# Nanobody variants against a TetR family regulator

The target is a TetR family transcriptional regulator from Actinomycetes.

Target sequence: MSSRGDATHANAGTGDGASSSYHHGNLRSALLERAEQTIEAEGVESLSLRQLARDLGVSHGAPGRHFRDKQALLDVLAYDGFVAMNAQLDAAVATPGPPAERLGAVARAYVTFAVEHRALLQVMYTTKHAPDASPRLLQIGHASLATTTDLIRAAQAAGEVAPGDPDRLALVAFAAVHGVATLATNQLLDGVPVAEATRATVDLLWAGLTATPASPTVPPTPAPAP

Starting nanobody, numbered sequentially along the chain: QVQLVESGGGLVQAGGSLRLSCAASGITDFIRLVGWYRQAPGKERELVAGIVLNFGIKYYADSVKGRFTISRDNAKNTVYLQMNSLKPEDTAVYYCAAMDSDSNKFSYWGQGTQVTVSS

A model of the two together, with the target as the first chain:
């Protein structure tokens, strides 16, 4: 059973998975798992609570006991998506080594997550930027950038990165790495392997982070809320 | 109130396999993510693999990707780490840890289980 969980999720689901999920009584978890599979395979527009109930072999009203509507389910997916992504980013930055290599590890972790979970990532960012996004979702989404900010701040304190606003520098690094991920998922890298594009981007970022910045021509901006 | 108990460690030859189990007891419905950490002597703890319990998104450190598989059995409140193609560098104490839904931190830890891989 345990060895099949990973393989069953990675492979097209078949057999009696819906019966097994309902039989053991964790319907909430089964709904979330099936929903993630549906958005990755068919997009978020194909998702409905009624269809999830049919997929799992439960009554059409059963999902409503756990999620009042589709958006409530998407909010949980978005939050748990950030939990998963942040754990991977935090593990990457914690790997011992010079800050350049740690930045590279964080960039690779982000790009890998984005490529492997492209539809989930879209849901995560769409939900975070919704007008009614919960404070908890906003906070965990912001924590994604904090990993890079803390790395930059520590490297500045050690004299390895030039002085400057670490929040702004982290945002620039994120913009560049997110750009690589976006190009990769849209097949716009023109034959450059995604790992190579990521490494090259990190090399340029690191060169910029170690250079002495020119004096700014405008006042520093307030700390951004990503 | 949440207790995590690891099992399945031991001595194995390089190239061999082990399966670690992490059984959770107590009130577990607030746990979002379970991870396996390892700590070799003189080194810092590292997160080796993790799984989001609600929908099974998995994480693997680069050093174990393709060799280790994390999985869950929600009916038994148990998370597994199948470790294949083991190397001497995998020798460590392996800890199961659970992430509290409120703090976004690994707040609950098992006692650890020793894995030793001989050359």
């Amino acid at each position: 059973m345990s060895s099949r969980g990973d393989a069953t999720h990675a492979n097209a689901g078949t057999g009696d998975g819906a019966s097994s999920s309902y039989h053991h009584g964790n319907l909430r978890s089964a709904l979330l798992e099936r929903a993630e599979q549906t958005i990755e395979a068919e997009g978020v527009e194909s998702l409905s609570l009624r269809q999830l109930a049919r997929d799992l072999g439960v009554s059409h009203g059963a999902p409503g006991r756990h999620f009042r509507d589709k958006q409530a389910l998407l909010d949980v997916l978005a939050y748990d998506g950030f939990v998963a992504m942040n754990a991977q980013l935090d593990a990457a930055v914690a790997t011992p080594g010079p800050p350049a290599e740690r930045l590279g590890a964080v960039a690779r972790a982000y790009v890998t997550f984005a490529v492997e979970h492209r539809a989930l990532l879209q849901v995560m960012y769409t939900t975070k930027h919704a007008p009614d996004a919960s404070p908890r979702l906003l906070q965990i989404g912001h924590a994604s950038l904090a990993t890079t900010t803390d790395l930059i701040r520590a490297a500045q304190a050690a004299g390895e990165v030039a002085p400057g606003d670490p929040d702004r520098l982290a945002l620039v690094a994120f913009a560049a790495v997110h750009g690589v991920a976006t190009l990769a998922t849209n097949q716009l890298l023109d034959g450059v392997p995604v790992a190579e594009a990521t490494r090259a981007t990190v090399d340029l970022l690191w060169a910029g982070l170690t250079a002495t910045p020119a004096s700014p021509t405008v006042p520093p901006t307030p700390a951004p809320a990503p | 109130q949440v207790q995590l108990v690891e099992s399945g460690g031991g001595l194995v030859q390089a190239g061999g396999s082990l399966r670690l189990s992490c059984a959770a007891s107590g009130i577990t419905d607030f746990i979002r993510l379970v991870g396996w950490y390892r700590q070799a002597p003189g080194k810092e703890r590292e997160l080796v693999a993790g799984i989001v319990l609600n929908f099974g998104i998995k994480y693997y450190a680069d050093s174990v990707k393709g060799r280790f598989t994390i999985s869950r059995d929600n009916a038994k409140n148990t998370v597994y780490l199948q470790m294949n193609s083991l190397k001497p560098e995998d020798t460590a104490v392996y800890y199961c840890a659970a992430m509290d839904s409120d703090s976004n931190k690994f707040s609950y830890w098992g006692q650890g289980t020793q894995v030793t891989v001989s050359s």

Nothing here is measured experimentally: all structures and effects on binding are computational predictions.

## Ser101→Tyr

The starting nanobody is the first baseline. In its CDR3 loop, the backbone of Ser101 hydrogen-bonds to target Arg136. What does a large aromatic side chain do here?

Result: Predicted affinity decreases, and the baseline stays. The variant has no reliably modelled binding position, so the cause is uncertain.

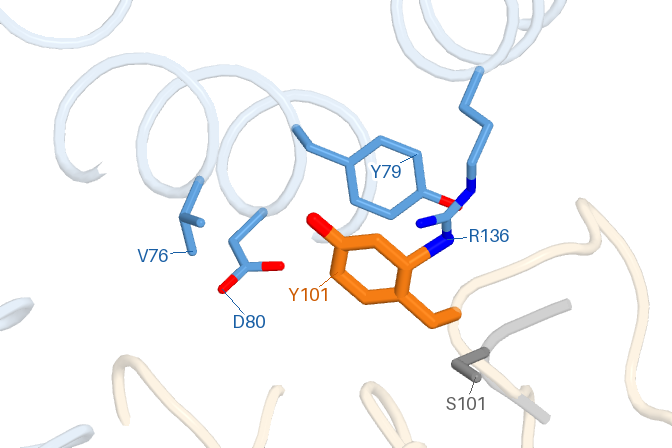
Ser101→Tyr near target Tyr79, Asp80 and Arg136, with the old side chain gray, the new one orange and target residues blue. Throughout, dashed lines are the polar contacts of just the one model drawn; the text counts only contacts that most of the models share.

## Lys105→Arg

Binder Lys105, in CDR3, makes no consistent contact with the target. Does the choice of positive side chain matter?

Result: The change decreases predicted affinity and is dropped. The complex cannot be modelled with confidence, leaving no contacts to explain why.

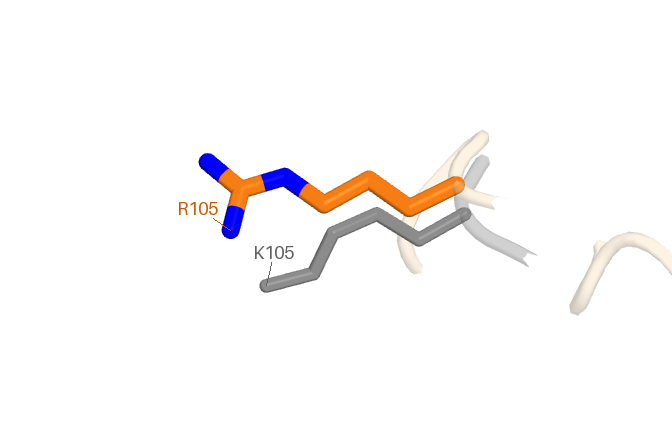
Lys105→Arg, with no target residue close enough to draw.

## Phe55→Ile

In CDR2, binder Phe55 rests against target Leu32, Glu33, Glu36, Leu77 and Asp80. What follows when a smaller, branched side chain replaces the ring?

Result: Predicted affinity increases greatly, and this variant becomes the baseline. Ile55 touches only target Leu32 and Asp80, but two hydrogen bonds appear: binder Asn54 to target Ser29, and the binder Ser101 backbone to target Tyr79. The compact side chain may let the loop settle better against the helices.

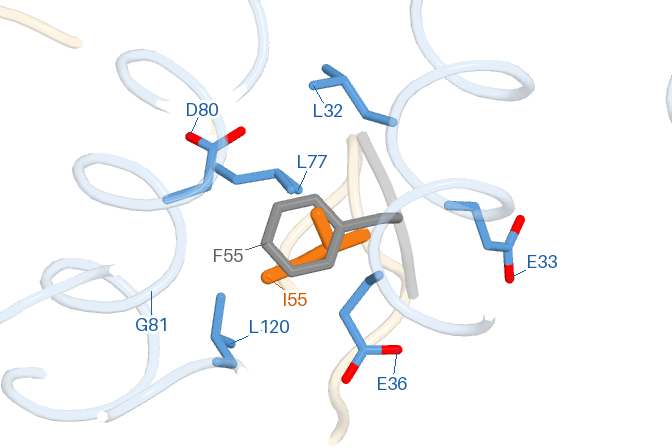
Phe55→Ile among target Leu32, Glu33, Glu36, Leu77 and Asp80.

## Gly56→Thr

Binder Gly56, in CDR2, only grazes target Glu33. How does adding a polar side chain affect binding?

Result: There is a decrease in predicted affinity, so glycine stays. Thr56 contacts target Glu33 and Glu36, hydrogen-bonding to the latter through both backbone and side chain. Binder Ile57 gains target Phe113, while binder Ile55 loses target Leu32. Glycine may permit a loop shape worth more than the added bonds.

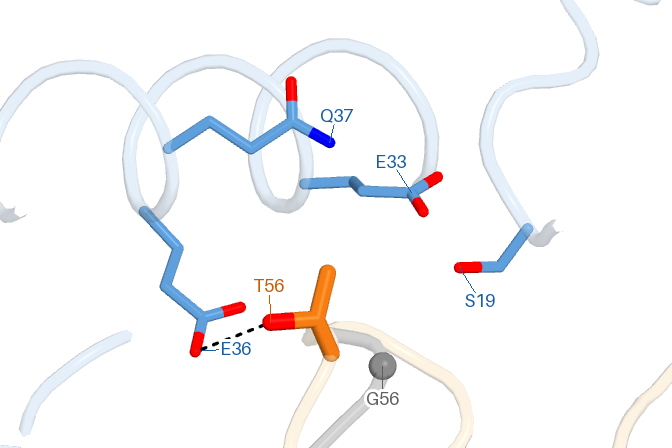
Gly56→Thr near target Glu33 and Glu36, with the old binder laid onto the new pose.

## Ile55→Met

Binder Ile55 lies against target Leu32 and Asp80. How does a longer, flexible hydrophobic side chain compare?

Result: Predicted affinity decreases, and Ile55 is retained. The nanobody shifts, with Met55 touching target Leu77 and Asp80 but not Leu32. The site seems to prefer a short, branched shape.

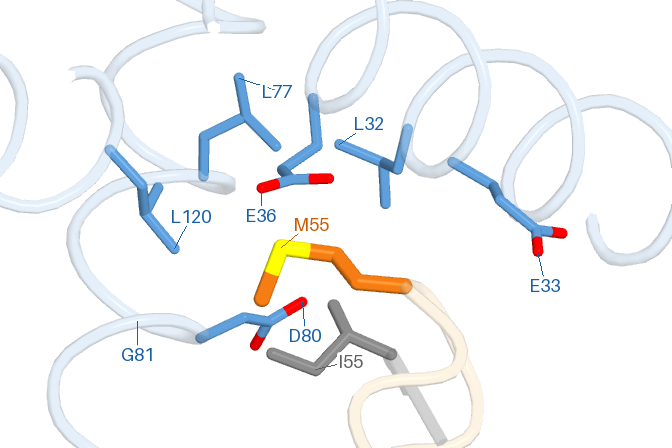
Ile55→Met near target Leu32, Leu77 and Asp80.

## Ile55→Tyr

The same isoleucine, beside target Leu32 and Asp80, becomes a ring bearing a hydroxyl. What is the effect?

Result: A large decrease in predicted affinity leaves the baseline as it is. Tyr55 recovers the contacts of Phe55 and hydrogen-bonds to the backbone of target Leu77 and Gly81. However, the nanobody moves, and its Asn54 loses the bond to target Ser29. As with phenylalanine, bulk probably hinders the loop's fit.

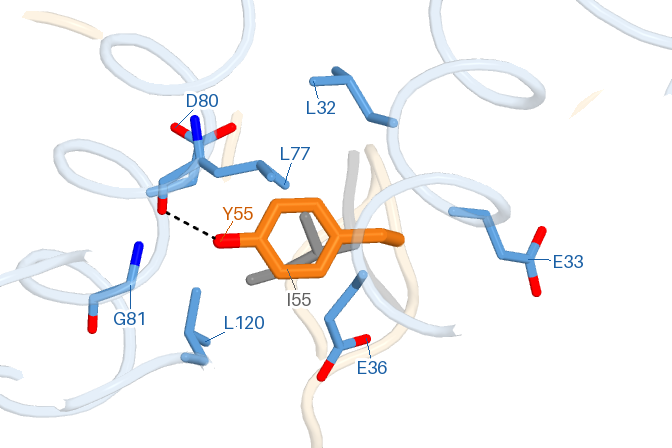
Ile55→Tyr among target Leu32, Glu33, Glu36, Leu77, Asp80 and Gly81.

## Asp102→Glu

Binder Asp102, in CDR3, brushes target Arg136. What comes of lengthening the acidic side chain?

Result: Predicted affinity is essentially unchanged, and the baseline stands. Glu102 finds no steady partner, and binder Asn104 loses its contact with target Ile140. Extra reach does not produce a salt bridge.

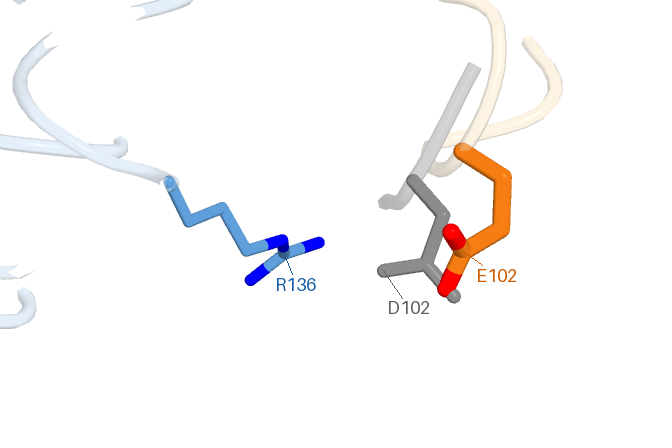
Asp102→Glu near target Arg136.

## Asn104→Asp

Binder Asn104, in CDR3, sits against target Ile140. What does a negative charge do here?

Result: The variant has about the same predicted affinity and is not kept. Asp104 makes no lasting contact. Binder Ser101 loses its bond to target Tyr79, while binder Arg32 gains contact with target Val83. These CDR3 contacts appear to contribute little.

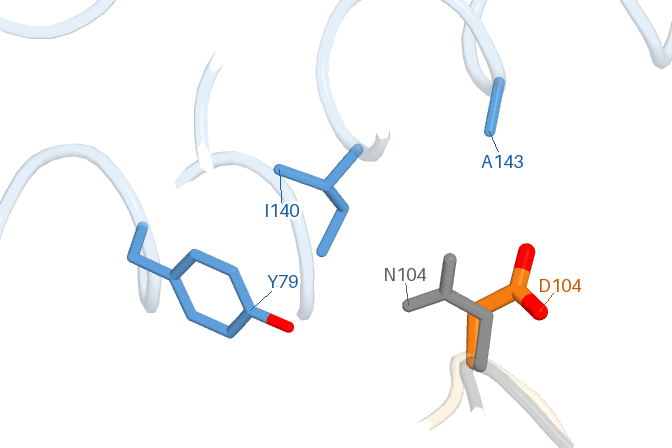
Asn104→Asp near target Tyr79, Ile140 and Ala143.

## Leu53→Asn

Binder Leu53, in CDR2, has no stable contact with the target. How does a polar replacement fare?

Result: Predicted affinity decreases sharply, so leucine remains. Asn53 only skims target Ser29, and neighbouring Asn54 loses its hydrogen bond to that serine. Leucine may support the loop's shape from within the nanobody.

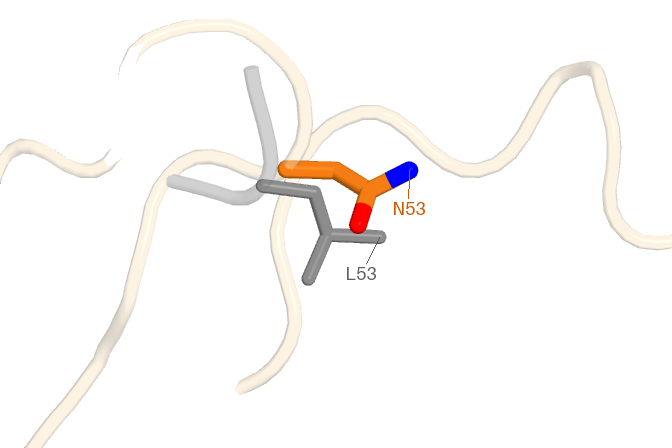
Leu53→Asn, with no target residue close enough to draw.

## Arg32→Tyr

In CDR1, binder Arg32 lies against target Tyr79 and forms a salt bridge with Asp80, but is also near the target's positively charged Arg136. How does a neutral ring compare?

Result: The change brings a large decrease in predicted affinity and is discarded. Tyr32 contacts target Tyr79 and Val83, but the salt bridge is gone, as is the bond from binder Asn54 to target Ser29. Pairing with Asp80 likely outweighs any repulsion from Arg136.

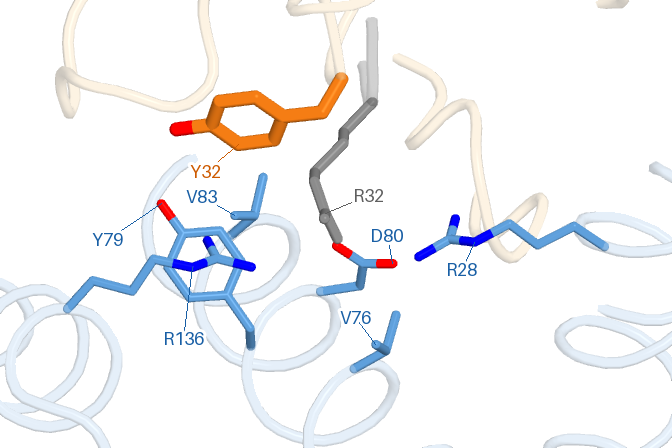
Arg32→Tyr near target Tyr79, Asp80, Val83 and Arg136.

## Asp102→Met

Binder Asp102 has only its faint contact with target Arg136. What happens when it becomes uncharged and hydrophobic?

Result: Predicted affinity holds about level, and the baseline is retained. Like glutamate, Met102 has no consistent contact, which suggests that this position lies outside the working interface.

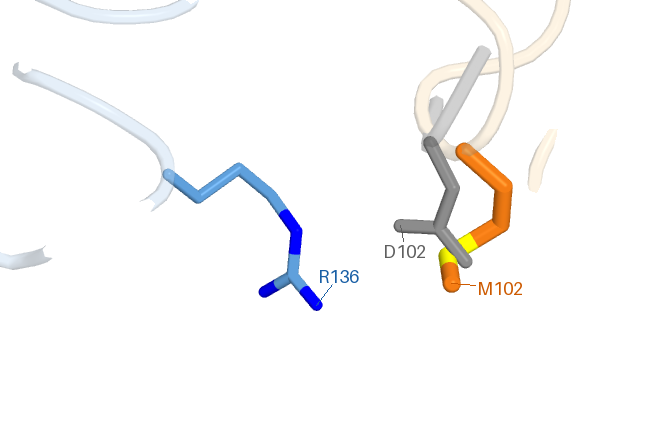
Asp102→Met near target Arg136.

## Asn54→Ile

Binder Asn54, in CDR2, hydrogen-bonds to target Ser29 and Asp80 and touches Leu32. How does a nonpolar side chain of similar size perform?

Result: Predicted affinity decreases substantially, and asparagine stays. Ile54 keeps the Leu32 contact but cannot make either hydrogen bond, the likely cause. Binder Asn104 also loses target Ile140.

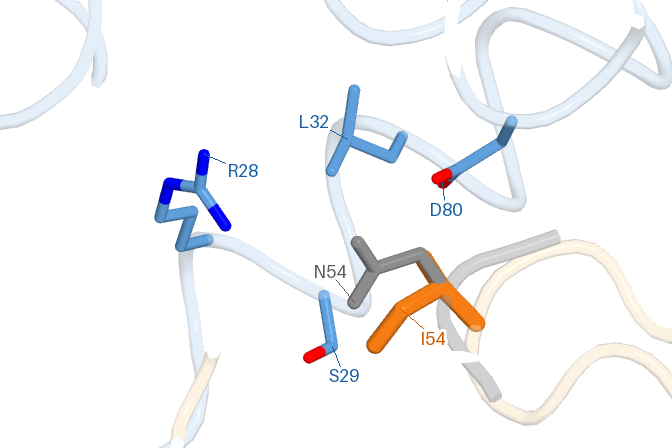
Asn54→Ile near target Ser29, Leu32 and Asp80.

## Ile57→Ala

Binder Ile57, in CDR2, nestles against target Ala84 and His117. What does trimming it to a methyl group do?

Result: A steep decrease in predicted affinity rules out this variant. Ala57 hardly reaches Ala84 and misses His117, probably leaving a gap where isoleucine buries nonpolar surface.

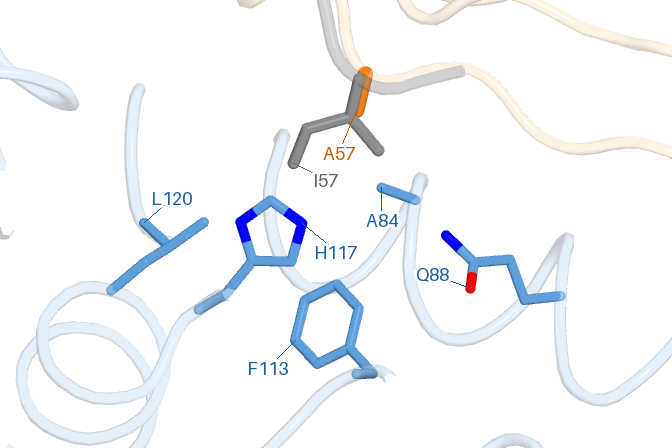
Ile57→Ala near target Ala84, Phe113 and His117.

## Val52→Tyr

Binder Val52, in CDR2, contacts target Asp80 and Ala84. What follows from a much larger side chain?

Result: Predicted affinity decreases greatly, so valine is kept. Tyr52 touches Ala84 and hydrogen-bonds to its backbone, but binder Leu33, Ile55 and Ile57 lose target Val83, Leu32 and Ala84, respectively. The ring seems to wedge the surfaces apart.

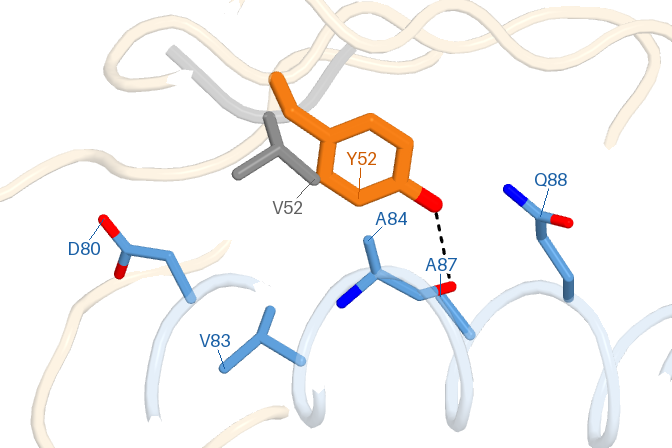
Val52→Tyr near target Asp80, Val83 and Ala84.

## Leu33→Ile

Binder Leu33, in CDR1, meets target Val83. Does moving the branch of the side chain matter?

Result: Predicted affinity increases, making this variant the baseline. Ile33 still meets Val83, while binder Ser101 loses its bond to target Tyr79 and binder Asn104 loses target Ile140. The contacts do not explain the gain, though branching nearer the backbone may steady the local fold.

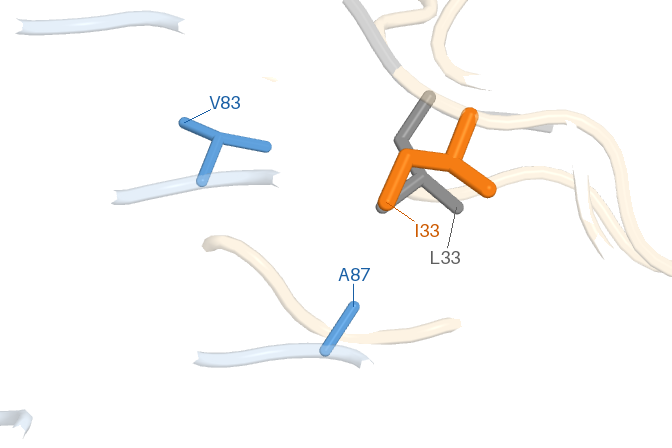
Leu33→Ile near target Val83 and Ala87.

## Asn54→Tyr

In this baseline, binder Asn54 touches target Leu32 and Asp80 and hydrogen-bonds to Asp80. How does a larger side chain with a hydroxyl fare?

Result: The variant shows a large decrease in predicted affinity and is set aside. Tyr54 leans on target Ser29 and Leu32, and binder framework residue Arg72 loses its salt bridge to target Glu33. Like isoleucine, tyrosine gives up the Asp80 hydrogen bond, pointing to that bond as important.

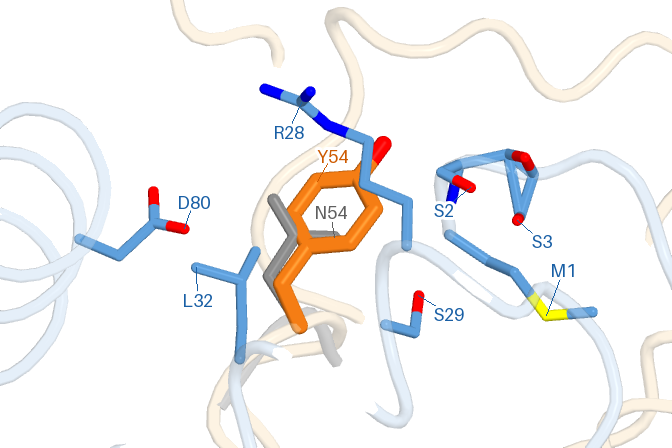
Asn54→Tyr near target Ser29, Leu32 and Asp80.

## Ile57→Leu

Binder Ile57 still contacts target Ala84 and His117. What does its isomer do?

Result: Predicted affinity barely moves, and the baseline stands. Leu57 keeps His117 but not Ala84. Binder Glu44, Val52 and Ile55 gain target Pro96, Asp80 and Leu77, respectively, while binder Asn54 packs less against target Asp80 and binder Tyr59 loses target Ala87. Given the alanine result, enough bulk to reach His117 appears to matter more than exact shape.

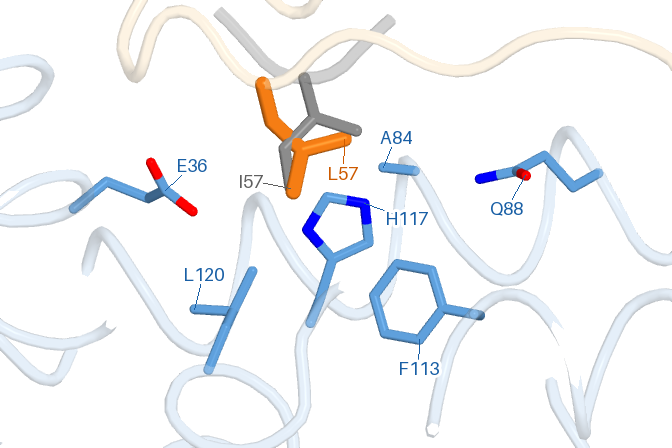
Ile57→Leu near target Ala84, Phe113 and His117.

## The final design

The best design carries Leu33→Ile + Phe55→Ile. Its predicted affinity increases greatly over the start, and its interface is modelled with confidence.

Final sequence: QVQLVESGGGLVQAGGSLRLSCAASGITDFIRIVGWYRQAPGKERELVAGIVLNIGIKYYADSVKGRFTISRDNAKNTVYLQMNSLKPEDTAVYYCAAMDSDSNKFSYWGQGTQVTVSS

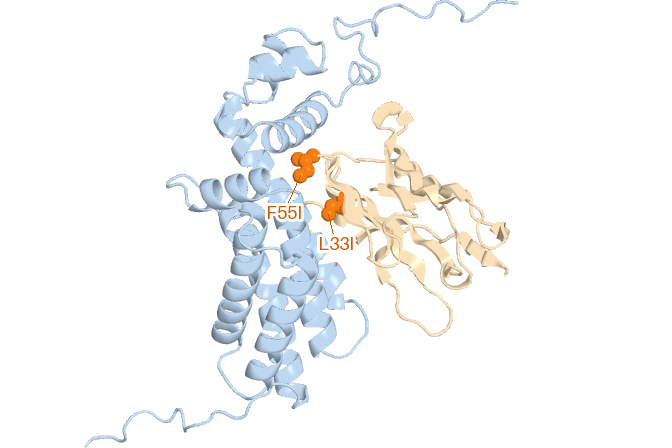
The whole final complex, with the target pale blue, the binder pale orange and the side chains of Leu33→Ile + Phe55→Ile as orange spheres.

## What this target wants from a binder

The predictions favor a binder centred on target Asp80, with a positive Arg32 forming a salt bridge to it and a small, polar Asn54 supplying a hydrogen bond.

Around this pair, they favor aliphatic side chains of the right size: Ile33 against target Val83, a small Val52 against Ala84, a compact Ile55 beside Asp80, and isoleucine or leucine at 57 reaching His117. Binder Leu53 and Gly56 are best retained, probably for loop shape.

Three unvaried binder residues extend the modelled interface: Leu47 meets target Ala91, Tyr59 meets Ala87 and Gln88, and Arg72 pairs with Glu33. In CDR3, Asn104 ends up hydrogen-bonded to target Tyr79, but the changes tried at 102 and 104 make little predicted difference.

The predictions disfavor aromatic rings at binder positions 32, 52, 54 and 55, methionine at 55 and alanine at 57. With less certainty, they also disfavor Tyr101 and Arg105. Added contacts or hydrogen bonds do not raise predicted affinity here when they come at the expense of the fit of CDR2.